User: A proline sits among the hydrophobic side chains of the binding site on ChpC, a chemosensory pili system protein from Pseudoteredinibacter.

The target sequence is: MEQLTQERPNEVPSLAVPVSGFTLLLPTISVAEMVPYRKSRFIPAEHEASGFLGRYEWRDQKVPLLSFEELNGLPRGEVSGYNQVAIINATGVNSELAYVAVIAQGIPHVARVTPEAIQELSDADEYPYVKMTVVVDGQEAVIPDVPALEVTAAEL

The starting 64-residue minibinder is: MYSDSDSSSWRAIRILLEYVLAYFDKNGGFSRGDRRRGYLEEFYEEVLMAYEREEERRLRRRRR

Structure prediction before any mutation:
């Protein structure tokens, strides 16, 4: 006898955020805002550090701006007026960092995440800022390691 | 939704829910109550209900 027959489980409302070389999967509420990239709000880093672009002015804050793909050892994607900036809520591993940001290559789309819609991709390559590689509704995505992004952003 | 051996689906869901829980901990300061981690499904349901209520508030604010 099965206890879960015919019930209507809730989805985890999520966003699929395109970056160069990956599609990031995050709960919708983890993405504080998606904004168009504006060069006038970008503050370039003083030191070269792989994957750290600088800071981005957002709501009177200077949020660390990262290239997710470059942090994972892939070529940095385009950074232009056609990009988006994904502002991500920090998870609290660093009490002084409330947000991190990544350069996105487009507008996110909704992903409905249920146990039936998502599976781990067990043969995927491992990357230092990827928590899990998944297939969601037939499309490959990665759940980023947000705490790892926070730690790296705080060191730069 | 059947209980099966697909633990990879639940591991993926748990990671996403941990991010949702982190959001509520930072923004509400009240989700520290029940930390019994024995039954992931109970956690899943509680967090999803809280998440849905917060999303409804955000949508209502945008409609004004």
């Amino acid at each position: 006898m099965e206890q879960l027959t015919q019930e209507r489980p809730n989805e985890v409302p999520s966003l699929a955020v395109p970056v160069s070389g990956f599609t990031l999967l995050l709960p919708t509420i983890s993405v504080a805002e998606m904004v168009p990239y504006r060069k006038s709000r970008f503050i370039p880093a003083e030191h070269e550090a792989s994957g750290f672009l600088g800071r981005y002015e957002w709501r009177d804050q200077k949020v660390p701006l990262l290239s997710f793909e470059e942090l994972n050892g892939l070529p940095r994607g385009e950074v232009s007026g056609y990009n988006q900036v994904a502002i991500i809520n920090a998870t609290g591993v660093n009490s002084e960092l409330a947000y991190v940001a990544v350069i996105a290559q487009g507008i996110p789309h909704v992903a409905r995440v249920t146990p039936e819609a998502i599976q781990e991709l067990s043969d995927a390559d491992e990357y230092p800022y990827v928590k899990m590689t998944v297939v969601v509704d037939g499309q490959e995505a990665v759940i980023p390691d947000v705490p790892a992004l926070e730690v790296t952003a705080a060191e730069l | 939704m059947y209980s099966d051996s697909d633990s990879s689906s639940w591991r993926a869901i748990r990671i996403l829910l941990e991010y949702v829980l982190a959001y509520f901990d930072k923004n509400g300061g009240f989700s520290r109550g029940d930390r019994r981690r024995g039954y992931l499904e109970e956690f899943y349901e509680e967090v999803l209900m809280a998440y849905e209520r917060e999303e409804e508030r955000r949508l209502r604010r945008r409609r004004r």

How do they meet?

Reply: That proline is target P27, and the binder's first helix lies across it. The structures and binding effects here all come from computation, not measurement. Mutations always refer to the binder, and each mutant is compared with the working design, the best so far.

User: Binder L16 nestles against target L25, P27 and I143, Y19 hydrogen-bonds to the target backbone at P144 and V146, K26 touches target A90, and L48 is free. Is binding enhanced by L16→F/Y19→H/K26→Q/L48→M?

Reply: No, predicted binding is greatly diminished. F16 also reaches target V12 and S14, but H19 keeps only target P27 and V146. Crowding at 16 or a smaller, more polar ring at 19 could be responsible.

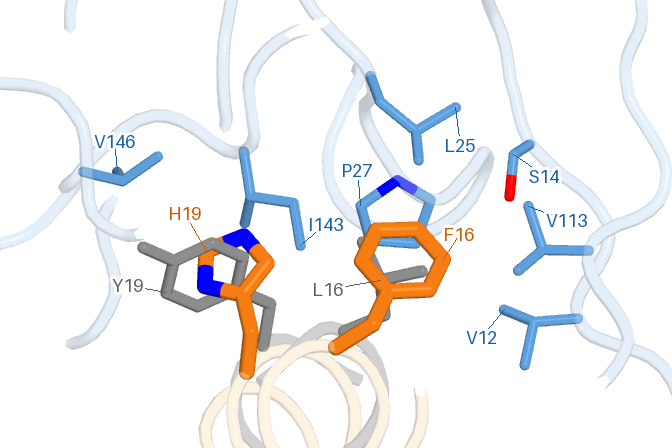
L16→F/Y19→H near target P27, V113 and V146, with old side chains gray, new ones orange and target residues blue. These views use one predicted model apiece and draw its polar contacts as dashes; the text follows the consensus of the predictions, so the two can differ.

User: L40 and F43, on the binder's second helix, make no lasting target contact. What is the net effect of L40→W/F43→W?

Reply: A predicted gain, making this the working design. W40 meets target P9, V12 and P13, while W43 covers target R8 through V12. The broad rings probably let the second helix bury surface it previously missed.

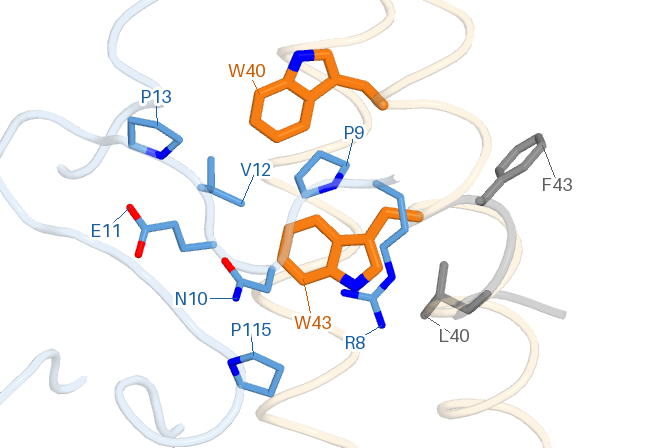
L40→W/F43→W beside target R8 through P13.

User: Binder Y2 is free, S5 touches target Q119, I13 rests on target V113 and I118, and Y39 on target E7 through P9. Is Y2→L/S5→M/I13→M/Y39→E expected to enhance or reduce affinity?

Reply: Neither, so the working design stays. M13 keeps isoleucine's partners, suggesting that another flexible or aliphatic hydrophobic side chain can serve there. M5 loses contact, and E39 retains only target E7.

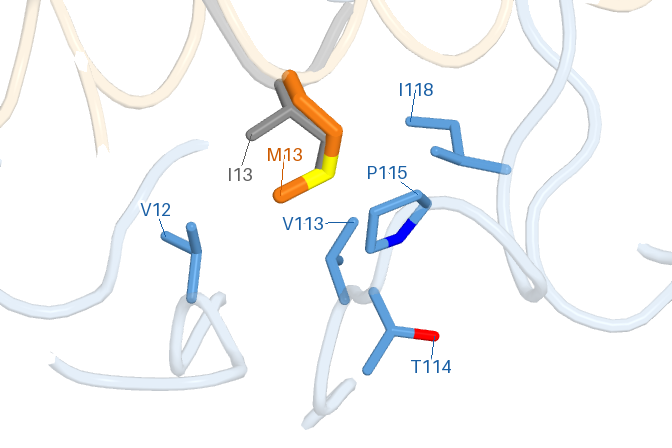
I13→M against target V113, T114, P115 and I118.

User: Binder R11 forms a salt bridge with target E120, and A12 faces target I118 and M132. Could R11→Y/A12→Y give a tighter hold?

Reply: No, the predicted hold is much looser. Y12 touches more of the target, even hydrogen-bonding to E120, but the salt bridge disappears and binder I15 leaves target M132. A large ring replacing alanine may keep the helix from seating closely.

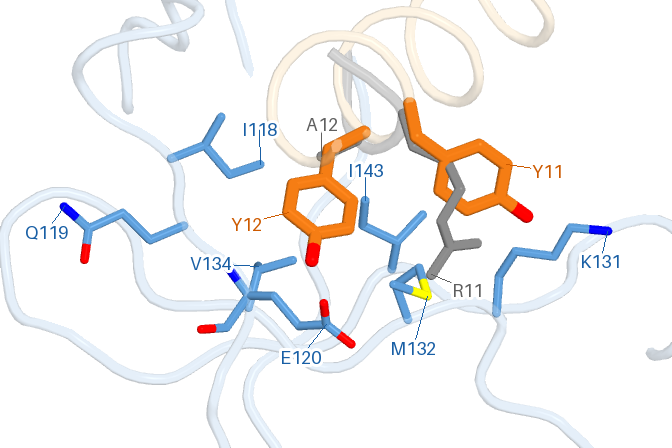
R11→Y/A12→Y near target I118, E120 and M132.

User: Binder S5 touches target Q119, and Y23 lies against target I29 and N89. Does S5→G/Y23→M bind less well?

Reply: No, about as well in the predictions, and it is not adopted. G5 loses its contact, but M23 keeps both of tyrosine's partners, so an aromatic ring seems optional there.

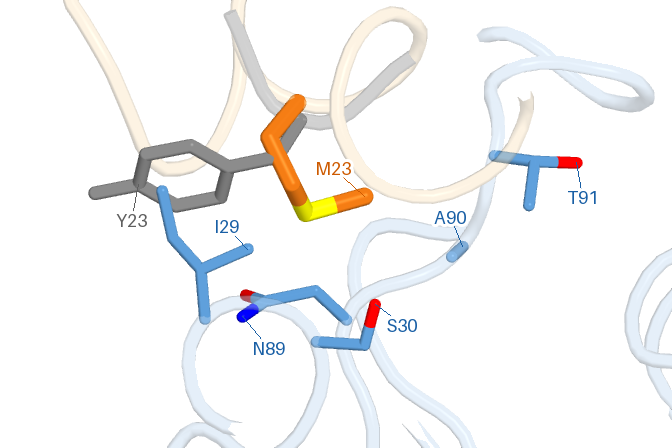
Y23→M beside target I29 and N89.

User: Binder L17 touches target V12, while Y19 lies on target P27 and bonds to the backbone at P144 and V146. Does L17→Y/Y19→F improve complementarity?

Reply: No, predicted binding worsens sharply. Y17 loses target V12. F19 stays on target P27 but lacks the hydroxyl for those hydrogen bonds. This mutant alone cannot tell us which loss matters.

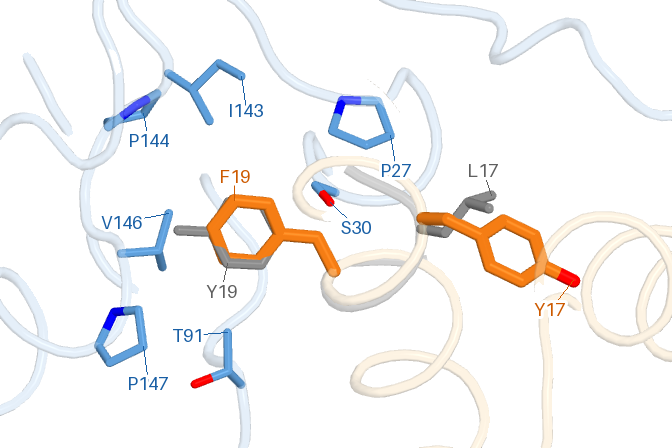
L17→Y/Y19→F, with target P27, T91, P144 and V146.

User: Binder L16 sits among target V12, P27, V113 and I143, and Y23 against target I29 and N89. Is binding enhanced by L16→R/Y23→S?

Reply: No, predicted binding falls steeply, and no reliable bound arrangement emerges. Arginine would put a charge in a hydrophobic pocket and serine would cover little surface, so either could contribute.

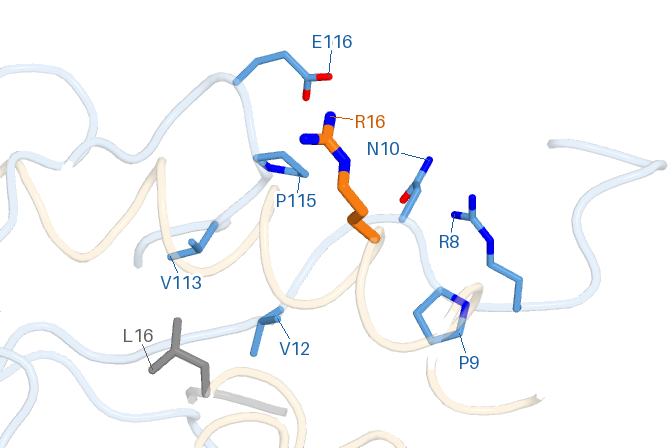
L16→R overlaid on the earlier design's pose, with target V12, V113 and P115.

User: Binder I13 contacts target V113 and I118, and I15 contacts target K131 and M132. What is the net effect of I13→R/I15→Q?

Reply: A large predicted loss, with the binder's placement left uncertain. Replacing two hydrophobic side chains with polar ones plausibly makes this helix face costly to bury.

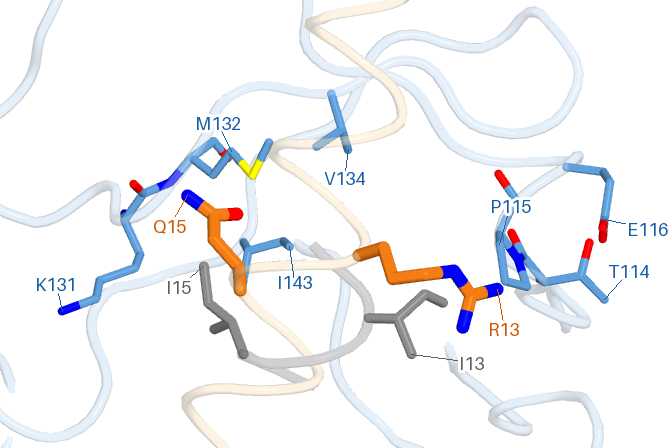
I13→R/I15→Q superimposed on the earlier design's pose, near target P115, K131 and M132.

User: Binder S9 bonds to the target backbone at P115 and I118, L17 touches target V12, Y23 meets target I29, and W43 spans target R8 through V12. Should S9→T/L17→V/Y23→L/W43→E enhance or reduce affinity?

Reply: It is expected to be strongly reducing. E43 keeps only target R8 and P9, T9 loses the bond to target P115, and V17 only grazes target V12. L23 retains its partners. Losing the ring at 43 is one plausible cause among several.

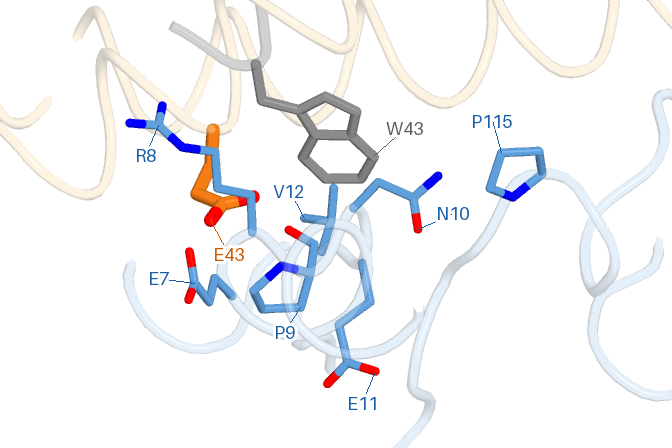
W43→E alongside target R8 through V12.

User: Binder Y19 still has its backbone hydrogen bonds, and N27 only brushes target N89. Could Y19→F/N27→S tighten the hold?

Reply: No, the modelled hold stays similar, and the working design stands. S27 makes no contact, and F19 keeps target L26, P27, T91 and V146 without hydrogen bonding. The ring apparently matters more than the hydroxyl, which points to L17→Y as the likelier problem earlier.

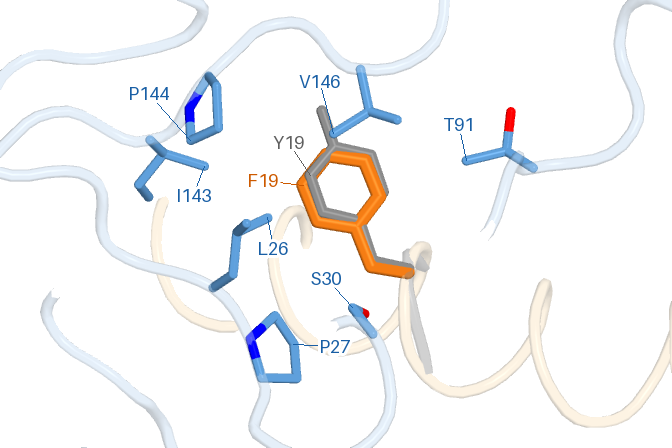
Y19→F among target L26, P27, T91 and V146.

User: Binder N27 is at the fringe of target N89, and E54 has no target partner. Does N27→L/E54→A bind less well?

Reply: No, it is predicted to bind better and becomes the working design. Neither new residue holds a target contact, though binder S3 gains a hydrogen bond to target E116. The contacts offer little explanation. Leucine and alanine both favor helices, so they may steady the fold.

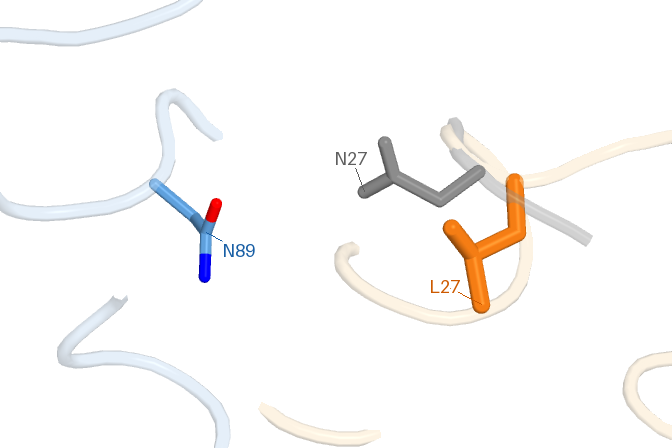
N27→L near target N89.

User: Binder S8 and S9 bond to the target backbone, A12 faces target I118 and M132, and W40 covers target P9 and P13. Does S8→T/S9→L/A12→V/W40→H improve complementarity?

Reply: No, predicted binding is far worse, without a trustworthy pose. Three small residues grow where the helix approaches the target closely, which may obstruct it, and histidine offers less surface than tryptophan.

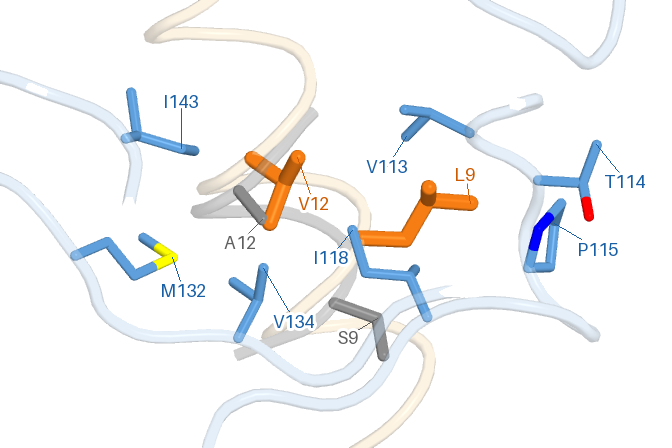
S9→L/A12→V placed on the earlier design's pose, near target P115, I118 and M132.

User: Binder S5 is now free, R11 pairs with target E120, I15 touches target K131 and M132, and Y39 lies along target E7 through P9. Is binding enhanced by S5→L/R11→K/I15→V/Y39→E?

Reply: Yes, predicted binding is enhanced, and all four mutations enter the working design. L5 settles against target P115 and E116, K11 keeps the salt bridge, and V15 adds target I143. E39 touches target R8 but sits near the like-charged E7. The added hydrophobic contact may explain the gain, though no mutation is tested alone.

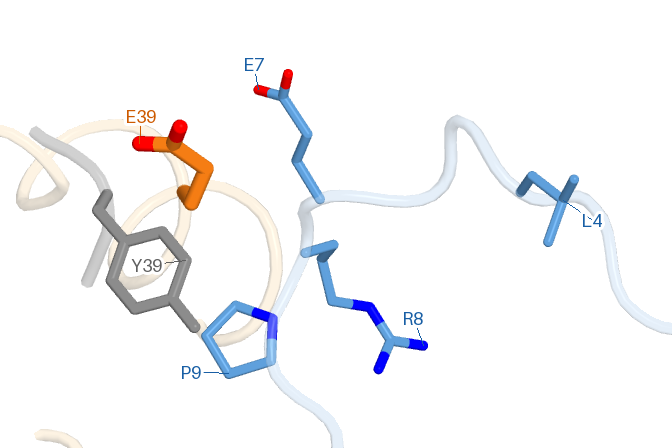
Y39→E near target E7, R8 and P9.

User: Binder M1 is free, and F24 just skims target I29. What is the net effect of M1→S/F24→Y?

Reply: Essentially none is predicted, so neither is kept. Y24 meets target I29 more fully, but binder Y19 loses target P27, so the changes may offset each other.

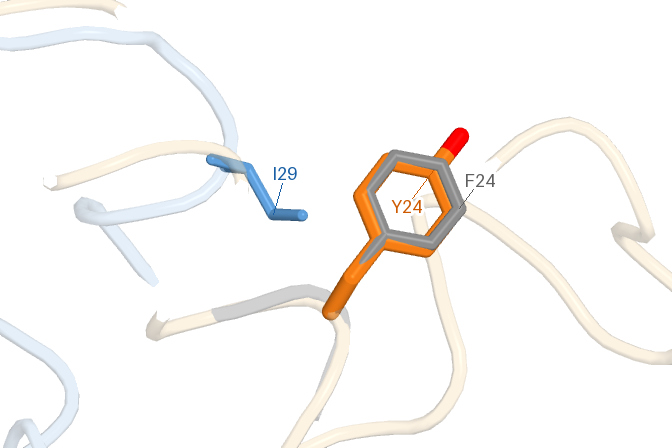
F24→Y next to target I29.

User: Binder K11 pairs with target E120, and A12 tucks against target I118 and Q119. Is K11→R/A12→K expected to enhance or reduce affinity?

Reply: The expectation is a large reduction. R11 keeps the salt bridge, while K12 stretches toward target M132 and V134, and binder S8 loses its backbone bond to target E120. Since arginine served at 11 before, bulk at 12 is the likelier cause.

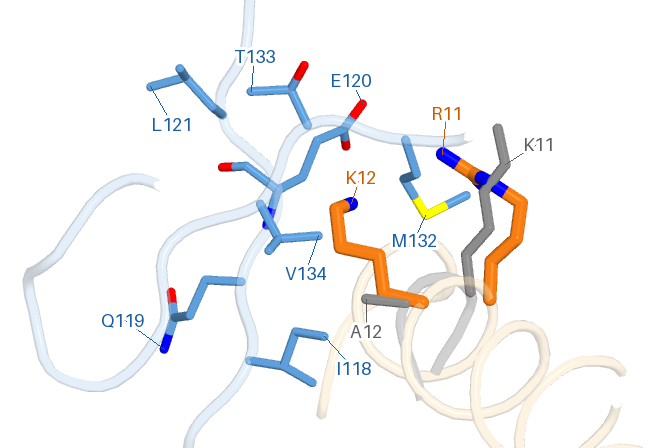
K11→R/A12→K around target I118, E120, M132 and V134.

User: Binder L27 now touches target N89, and W43 covers target R8 through V12 plus P115. Could L27→G/W43→Y give a tighter hold?

Reply: No, a looser one is predicted. G27 loses its contact. Y43 bonds to the target backbone at N10 but gives up R8, V12 and P115. Glycine may weaken the helix, and the smaller ring may add to the cost.

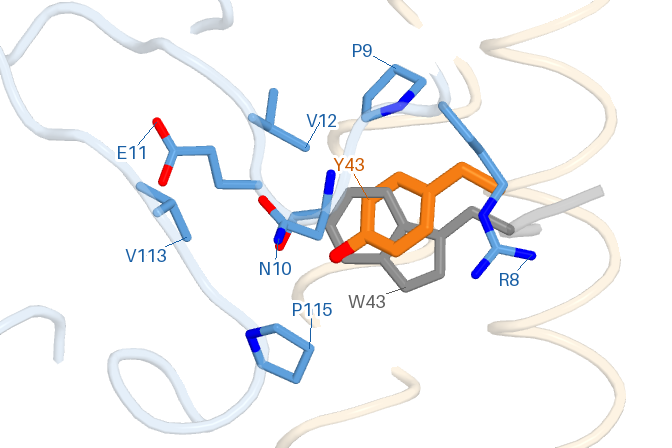
L27→G/W43→Y, showing position 43 beside target P9, N10 and E11.

User: Binder L17 touches target V12, F30 touches target P13 and I29, W43 covers the loop around target P9, and R58 is free. Does L17→I/F30→S/W43→F/R58→E bind less well?

Reply: No, predicted binding is about equal, and the working design remains. I17 hardly reaches target V12, S30 loses contact, and F43 keeps target P9 through E11. A smaller ring seems tolerable at 43, shifting suspicion in the previous mutant toward glycine or tyrosine's hydroxyl.

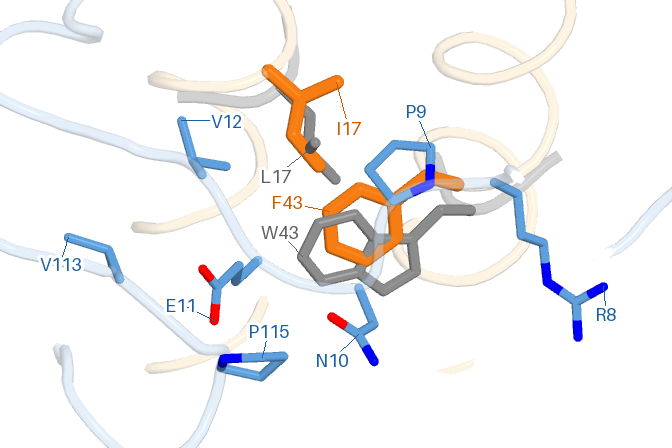
L17→I/W43→F with target P9 through V12.

User: Binder Y2 grazes target E116, L5 lies on target P115 and E116, F30 touches target P13 and I29, and E46 forms a salt bridge with target R8. Does Y2→R/L5→I/F30→I/E46→P improve complementarity?

Reply: No, modelled binding worsens greatly. The binder shifts, and of these positions only I5 keeps its contacts. Proline removes the salt bridge and probably distorts the second helix, although the mutations cannot be separated.

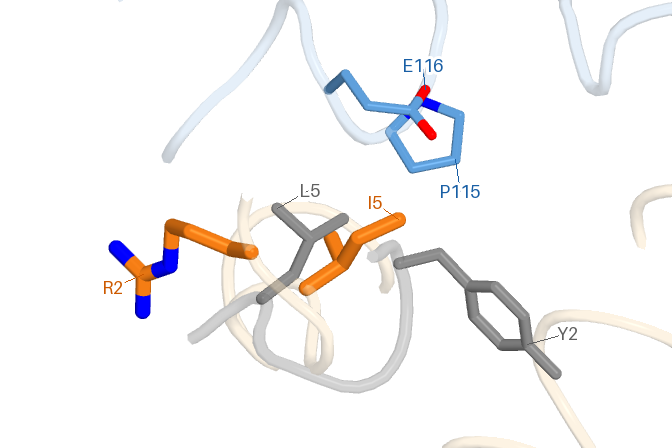
Y2→R/L5→I near target P115 and E116.

User: Which design comes out best overall?

Reply: The one carrying S5→L/R11→K/I15→V/N27→L/Y39→E/L40→W/F43→W/E54→A. It is predicted to bind far better than the start, with a confidently modelled interface.

Its sequence is: MYSDLDSSSWKAIRVLLEYVLAYFDKLGGFSRGDRRRGEWEEWYEEVLMAYERAEERRLRRRRR

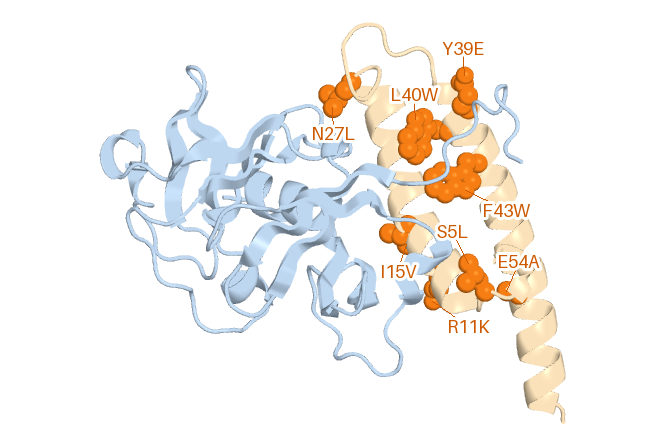
The final complex, with the target pale blue, the binder pale orange and side chains that differ from the start as orange spheres.

User: What does this target want from a binder?

Reply: The predictions favor a hydrophobic first-helix face: isoleucine or methionine at 13, valine or isoleucine at 15, leucine at 16 against target P27, and leucine or isoleucine at 17. Tyrosine or phenylalanine suits 19, and tyrosine or methionine suits 23. Near target I118 and E120, they favor small residues at binder 8, 9 and 12, with a positive charge at 11. On the second helix, tryptophans at 40 and 43 cover the target around P9, though phenylalanine can serve at 43.

They disfavor bulk at 12 or 17, charges at 13 or 16, and glycine or proline within the helices, although each of these is inferred from mutants carrying several changes.